# Editing an antibody against a Rhodococcus HutD family protein

The target is a HutD family protein from Rhodococcus: MPTPIEIVHHEDRTRVPWKNGAGFTEEIAVDDAWRISVADLGADPTLFSAFAGRARVFTVIGDFGVTFEIDGQPTSIAPLEPFPFDGALTPTCVPDGPTKAFNIMVDDASRAATVQRVDLTEQSVTTDPDAVTAVYVHLGRAGDAGPGDCLLVRHESIEIAGTATVLVAVIREIRHRMPEATAEQAPASH

The starting antibody Fv, with heavy (HC) and light (LC) chains each numbered sequentially: VH: QVQLVQSGAEVKKPGASVKVSCKGSGYTFTAYYMHWVRQAPGQRLEWIGEIRVKDGEPYYNQKFKGRVTLTVDISASTAYMELSSLRSEDTAVYYCARSPYVPGYFYGFSVWGQGTLVTVSS VL: DVVMTQSPLSLPVTPGEPASISCRSSQSAKFNGLPNGLNWYLQKPGQSPQLLIYGVSKRASGVPDRFSGSGSGTDFTLKISRVEAEDVGVYYCMQTSDTSDTFGQGTKVEIK

Predicted complex (target, then binder):
Amino acid sequence: MPTPIEIVHHEDRTRVPWKNGAGFTEEIAVDDAWRISVADLGADPTLFSAFAGRARVFTVIGDFGVTFEIDGQPTSIAPLEPFPFDGALTPTCVPDGPTKAFNIMVDDASRAATVQRVDLTEQSVTTDPDAVTAVYVHLGRAGDAGPGDCLLVRHESIEIAGTATVLVAVIREIRHRMPEATAEQAPASH
Amino acid sequence: QVQLVQSGAEVKKPGASVKVSCKGSGYTFTAYYMHWVRQAPGQRLEWIGEIRVKDGEPYYNQKFKGRVTLTVDISASTAYMELSSLRSEDTAVYYCARSPYVPGYFYGFSVWGQGTLVTVSS
Amino acid sequence: DVVMTQSPLSLPVTPGEPASISCRSSQSAKFNGLPNGLNWYLQKPGQSPQLLIYGVSKRASGVPDRFSGSGSGTDFTLKISRVEAEDVGVYYCMQTSDTSDTFGQGTKVEIK
């Protein structure tokens, strides 16, 4: 049986420059409905591209935080603090210095994504068999994955343990908001 | 500067309808939900419903089912709440408030309108 | 049907003292199958509500660091480490779920 855990080692990723020359992207994994990547950010302010129909979660993984300017409003984003936003927005990213970001993009009509920092020395992570889970190793180790590597688990229930600070990205099917019973099945006339 | 500006106060009789407008400015209108919340005198805040601005898909609090209609006019950057079959207990301040649309996260209602007093009396 | 219960309903304070407000939900808060639906708002006298805390513990833009939120499951707390005179008003918790957004009764904070 193939191993249910895929390790995407940082040295095996292809580094692609941005069209504006202000940074690079390394793709960790991609699907029609989602993308997981790492971006190298320079120190210079950069306008992010719009990705209409996508939801994004942006997390700084380098030493320097950034400031996002959205609709004229600055928001400071510290390292390891996930920042979700609508991909249709085009924030200006102002780094405090050269840094990196861990990016999740999902189709916002079919997928929900979360990112959480977890200290594996305090708790293990059990993956959801109904989800795609990516575990980005920031510090330390999780099995054969070291800093910069990403574990990928697709629709399996696996326990991830180690001595590491990680970012756990979970991508699930979106659930529409519903009343306690559907209108067709609800005893509303009662 | 991000703003939500609501239409002015309304006085209505029981059985009538009211339509409150909420104009957004200074932000990408289509990147947000618009929520409607009311507050009767001396009462708690009460959520009425929401509308996803980019496609106009509404979702209502079941308490208001059949009496409330939420709409948007994207070209005017304006959301509307219409409440029909008014009763005296519908006397309240009605607020619009936005939240970002990001599946998997909820940011709360980050910006609120100034409120619109609707008075229902005979 | 979610019921949100705040305690206390009235909280007289002296400036410089800490304050703590409790919020309990009748159901665990989930949104799209994910925990993250508990917010706090302040309504100052004569004003619209303003967001203080979202996602249980995250401060909204411009909110001073004397405000902090915590909790999990059905039990949540807002703390003000040092109350200032500008902090008077009614504090509301709100839970977002897959079916509704529900506010607590409010806690009126006022100067002794």

All structures and binding effects here are computed, not measured, and may be mistaken.

## Trial 1: LC L to F at position 34

Q: What does an aromatic ring do in place of LC L34?

A: Predicted binding is stronger, and LC F34 enters the working design. In CDR-L1, leucine rests against target T114 and R172. Phenylalanine keeps both and reaches target A112, A113 and V170, suggesting that its broader face covers this stretch of strands more fully.

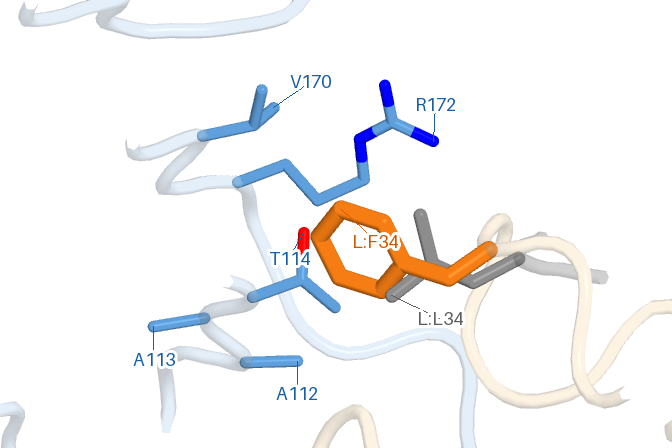
LC L to F at position 34, with the old side chain gray, the new one orange, and target A112, A113, T114, V170 and R172 blue. Throughout, dashed lines are the polar contacts of just the one model drawn; a bond that most other predictions lack is treated as absent in the text.

## Trial 2: HC A to G at position 31 and Y to K at position 101

Q: How do HC G31 and K101 fare together?

A: The pair underperforms badly in silico and is dropped. Beforehand, HC A31 in CDR-H1 touches target D86 and L89, while HC Y101 in CDR-H3 lies against target D108 and hydrogen-bonds to its backbone. The variant cannot be placed reliably, and neither edit can be blamed alone.

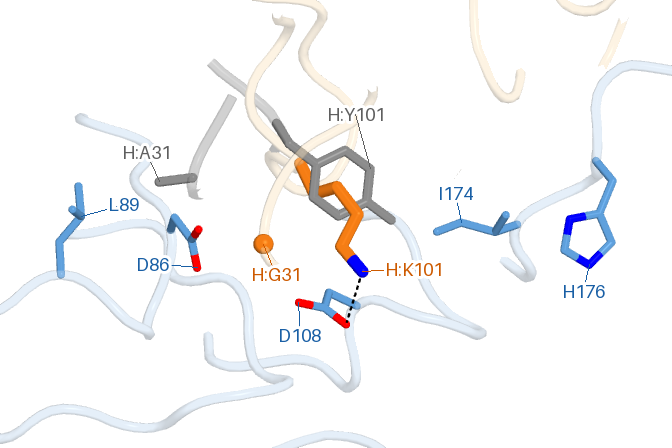
HC A to G at position 31 and Y to K at position 101, with target D86, L89 and D108.

## Trial 3: HC P to Y at position 103

Q: What happens when tyrosine replaces HC P103?

A: Predicted affinity falls sharply, so proline stays. This CDR-H3 residue nestles among target D108, A112 and I174 and shares a backbone hydrogen bond with target A113. Tyrosine may be too bulky, though there is no trustworthy structure to check.

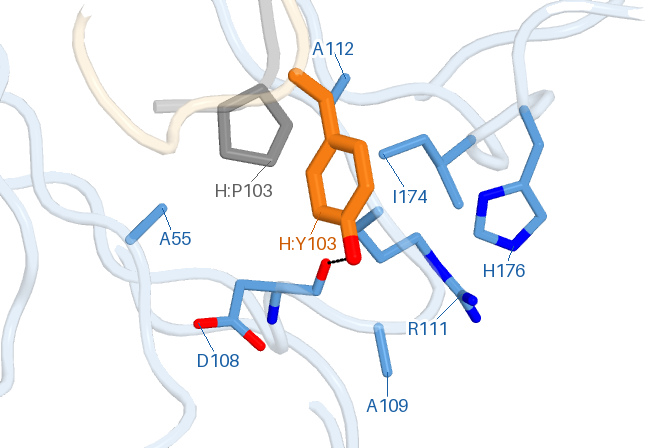
HC P to Y at position 103, with target D108, A112 and I174.

## Trial 4: LC N to Y at position 32

Q: Does exchanging LC N32 for tyrosine matter?

A: Predicted binding is about the same, and the working design keeps asparagine. In CDR-L1, it touches target A112 and hydrogen-bonds to the backbone of target R175. Tyrosine trades that bond for contact with target I174, plausibly an even exchange.

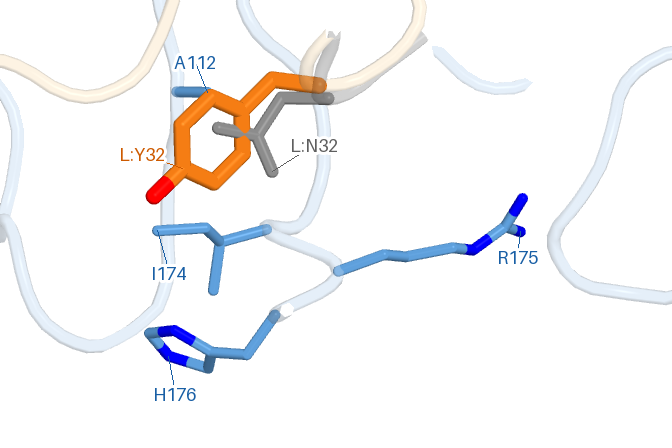
LC N to Y at position 32, with target A112, I174 and R175.

## Trial 5: LC S to D at position 97

Q: What comes of making LC S97 an aspartate?

A: The modelled interaction gets stronger, and the edit is kept. Either residue bonds to target R177 through its own backbone in CDR-L3. The differences lie elsewhere: LC F31 and N32 gain contacts with target H176, while HC Y59 leaves target M178. A negative charge near arginine may help, but no new salt bridge appears.

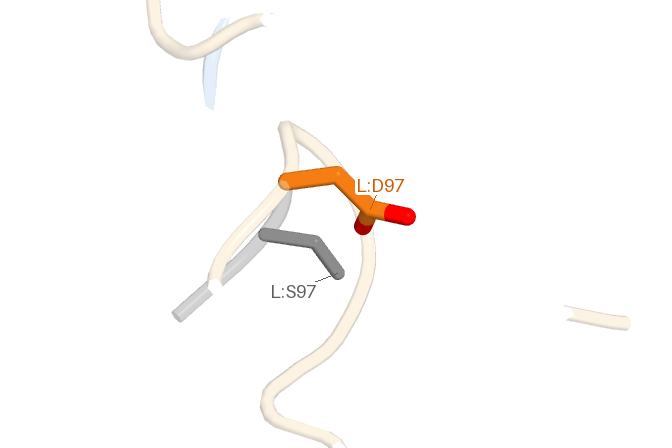
LC S to D at position 97, with no target residue near enough to draw.

## Trial 6: HC P to Y at position 103

Q: How does HC Y103 behave with LC D97 present?

A: Predicted binding is far weaker, and proline remains. Tyrosine holds none of proline's contacts with target D108, A112, A113 and I174, and the recent LC gains at target H176 disappear. The site seems to need proline's compact ring.

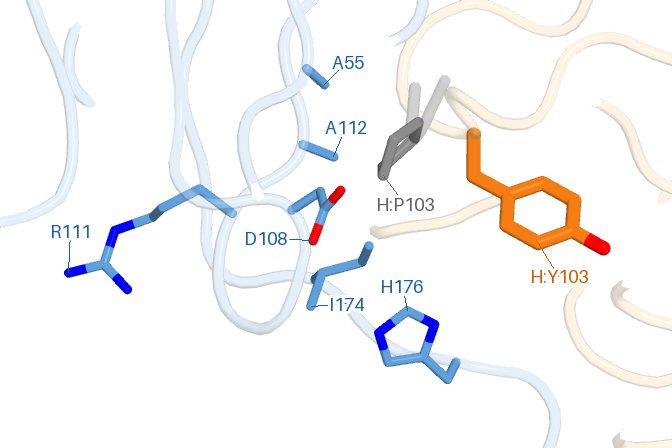
HC P to Y at position 103, with target D108, A112, I174 and H176.

## Trial 7: HC K to F at position 54

Q: What if HC K54 becomes phenylalanine?

A: Predicted affinity falls, so lysine is retained. From CDR-H2, it forms a salt bridge with target D108. The uncharged ring finds no lasting partner, so losing that charge pair is the likely cost.

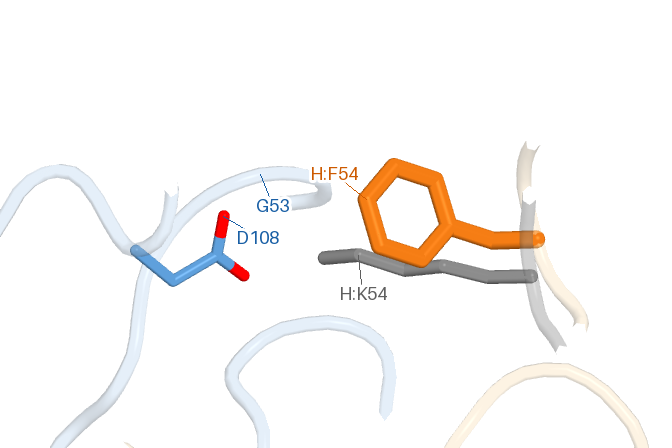
HC K to F at position 54, with target G53 and D108.

## Trial 8: LC N to T at position 32

Q: How does threonine compare with LC N32?

A: It underperforms by a wide margin in silico and is discarded. Asparagine now touches target A112 and H176, hydrogen-bonding to the H176 side chain and the backbones of target R175 and H176. Threonine only grazes target R172, and LC F34 and D98 lose contacts too. Its short, branched side chain probably cannot reach the same partners.

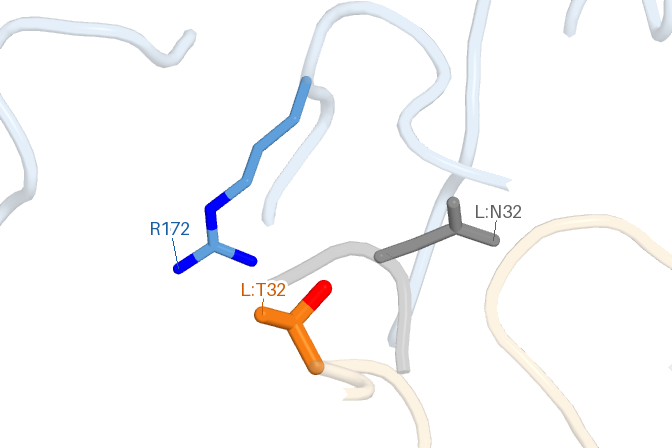
LC N to T at position 32 near target R172, with the old binder overlaid on the new pose.

## Trial 9: HC G to S at position 104

Q: What does serine change at HC G104?

A: The edit is predicted to destabilize the complex greatly, so glycine stays. This CDR-H3 glycine skims target A112, A113 and T114. Serine gains a hydrogen bond to the backbone of target A113, but neighboring HC Y105 loses target T114 and V115. Even a small side chain may crowd the loop enough to outweigh a new bond.

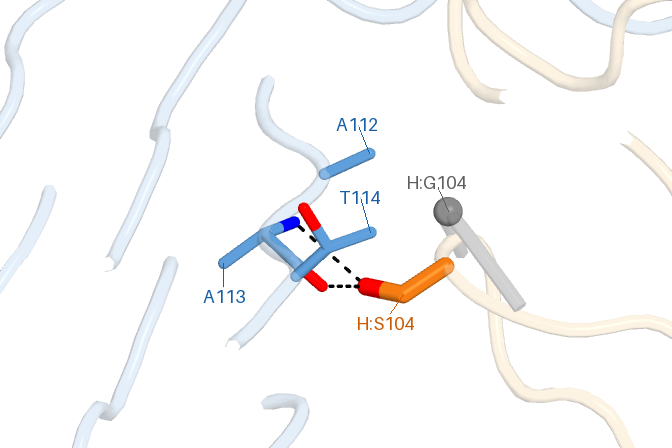
HC G to S at position 104, with target A112, A113 and T114.

## Trial 10: HC Y to N at position 101 and F to P at position 106

Q: What is the joint effect of HC N101 and P106?

A: The pair outperforms the working design in silico, and both edits carry forward. HC Y101 leans on target D108, whereas asparagine touches and hydrogen-bonds to target D86. HC position 106 has no stable contact either way, though proline might stiffen CDR-H3.

Elsewhere, HC V2, R52 and V102 pick up target Q73, D108 and A55, respectively, while LC F31 and N32 lose contacts with target H176. The credit cannot be divided between the edits.

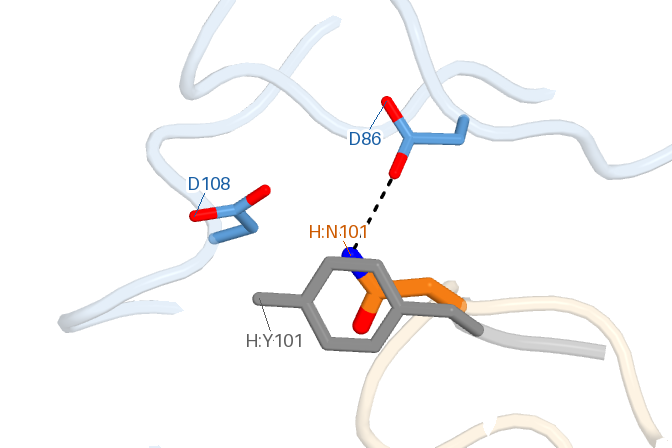
HC Y to N at position 101, with target D86 and D108.

## Trial 11: LC N to R at position 32

Q: What follows when arginine replaces LC N32?

A: The modelled interaction gets weaker, and asparagine stays. Arginine lies against target A112 and I174 but gives up hydrogen bonds with target R172 and R175. The antibody shifts, taking HC V102 off target A55 and F85. Since tyrosine makes similar local contacts without penalty, arginine's charge or length may be responsible.

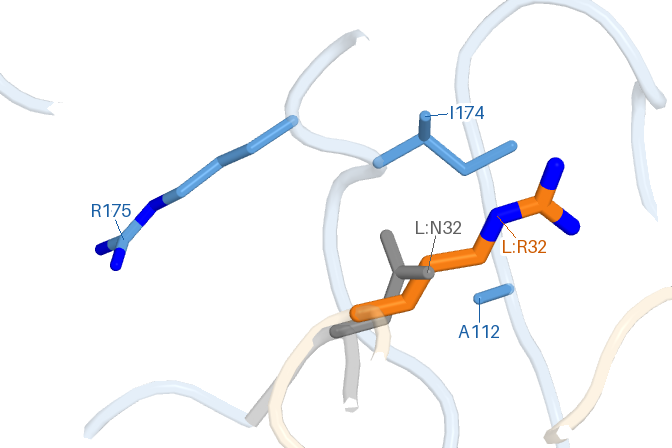
LC N to R at position 32, with target A112, I174 and R175.

## Trial 12: HC A to E at position 31

Q: How does glutamate do in place of HC A31?

A: Predicted affinity falls steeply, and the edit is set aside. Alanine sits against target D86 and L89, where glutamate would bring extra bulk and a charge that repels aspartate. That remains an inference, as the variant yields no dependable binding geometry.

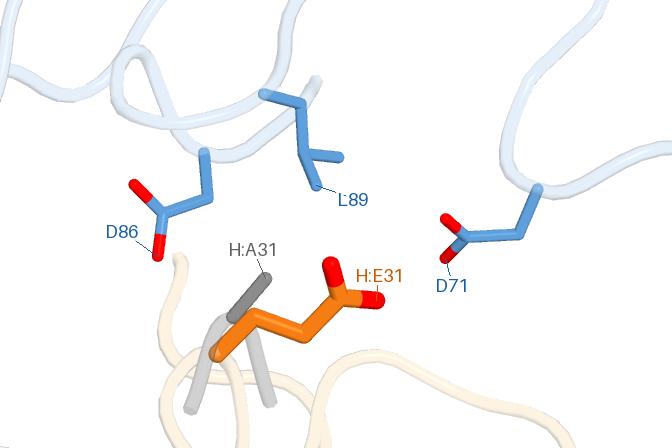
HC A to E at position 31, with target D71, D86 and L89.

## Trial 13: HC T to D at position 28

Q: What happens if HC T28 becomes aspartate?

A: Predicted binding is weaker, so CDR-H1 keeps threonine. Both residues touch target L89 and bond to target D71 through their backbone. Only threonine adds a side-chain hydrogen bond to D71, which an acid would more likely repel.

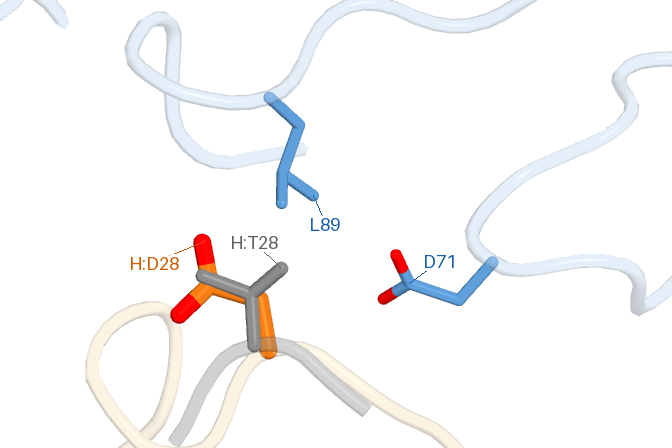
HC T to D at position 28, with target D71 and L89.

## Trial 14: LC D to E at position 98

Q: Does lengthening LC D98 to glutamate make a difference?

A: Predicted affinity rises, and LC E98 joins the working design. Aspartate in CDR-L3 only brushes target R175, R177 and M178. Glutamate forms a salt bridge with target R172, apparently because the extra methylene brings the same charge within reach.

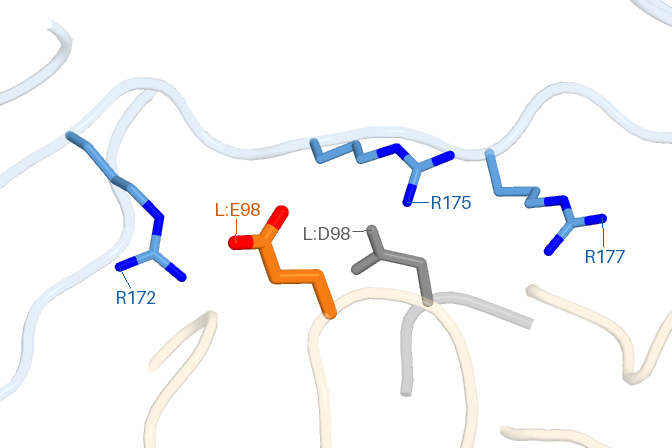
LC D to E at position 98, with target R172, R175 and R177.

## Trial 15: HC P to A at position 103

Q: How does alanine compare with HC P103?

A: The modelled interaction gets much weaker, and proline is kept. Alanine retains target D108 but loses target A112, I174 and the backbone bond with A113, and the antibody moves. With both larger and smaller replacements faring poorly, proline's shape and backbone constraint probably matter.

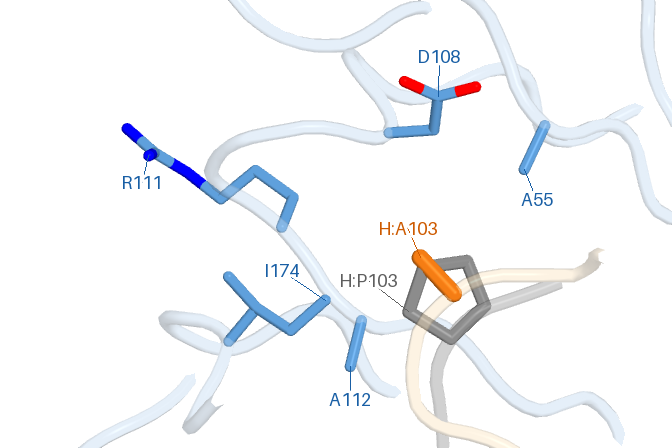
HC P to A at position 103, with target D108, A112 and I174.

## Trial 16: HC A to G at position 31

Q: What does HC G31 do on its own?

A: It underperforms heavily in silico, so alanine remains. Glycine loses target L89 and scarcely meets target D86. The antibody repositions, and HC R52, V102 and Y105 each lose contact with part of the target. Alanine's methyl appears to fill a small space that glycine leaves empty and glutamate overfills.

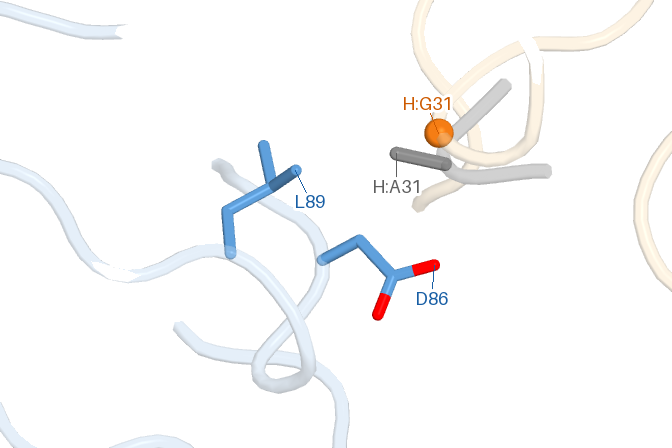
HC A to G at position 31, with target D86 and L89.

## Trial 17: HC Y to L at position 105

Q: What results from swapping HC Y105 for leucine?

A: The edit is predicted to destabilize the complex severely and is not kept. In CDR-H3, tyrosine spans target V57, P84 and T114 and hydrogen-bonds to the backbone of target V115. Leucine holds only T114, in an altered pose. Hydrophobicity alone seems unable to replace the ring and its hydroxyl.

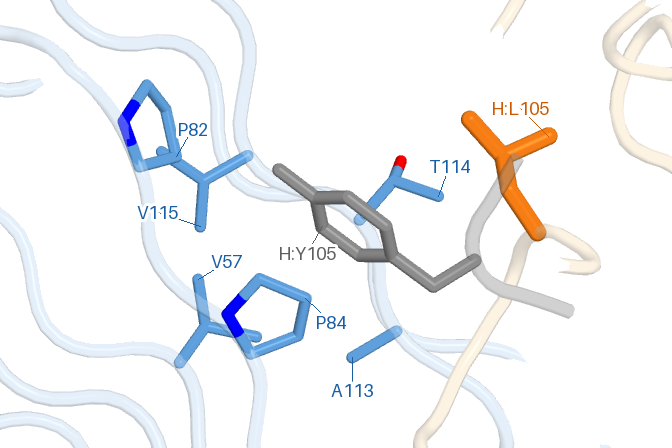
HC Y to L at position 105, with target V57, P84, T114 and V115.

## The final design

The best design overall is the working design from trial 14: VH: QVQLVQSGAEVKKPGASVKVSCKGSGYTFTAYYMHWVRQAPGQRLEWIGEIRVKDGEPYYNQKFKGRVTLTVDISASTAYMELSSLRSEDTAVYYCARSPNVPGYPYGFSVWGQGTLVTVSS VL: DVVMTQSPLSLPVTPGEPASISCRSSQSAKFNGFPNGLNWYLQKPGQSPQLLIYGVSKRASGVPDRFSGSGSGTDFTLKISRVEAEDVGVYYCMQTDETSDTFGQGTKVEIK

It carries LC F34, D97 and E98 with HC N101 and P106. Its predicted binding is far stronger than the starting antibody's, and its interface is modelled with confidence.

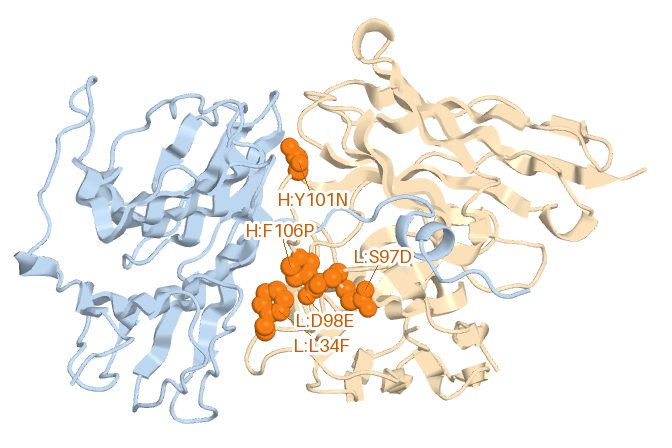
The final complex, with the target pale blue, the binder pale orange and side chains that differ from the start as orange spheres.

## What this target wants from a binder

The predictions favor a closely fitted CDR-H3 against the target strand from A112 to V115: rigid HC P103, minimal HC G104 and aromatic, hydrogen-bonding HC Y105. HC N101 and P106 are favored as a pair.

Around that core, they favor a hydroxyl at HC T28 for target D71, a small methyl at HC A31 for target D86 and L89, and a positive charge at HC K54 for target D108. On the light chain, they prefer aromatic LC F34 and acidic LC D97 and E98, the last reaching target R172. Nothing tried beats LC N32, though its partners vary and end up as the backbones of target S124 and T126.

The models argue against placing acids beside target D71 or D86, removing the HC A31 methyl or HC K54 charge, putting threonine or arginine at LC position 32, and disturbing HC positions 103 to 105, even when an edit adds a hydrogen bond.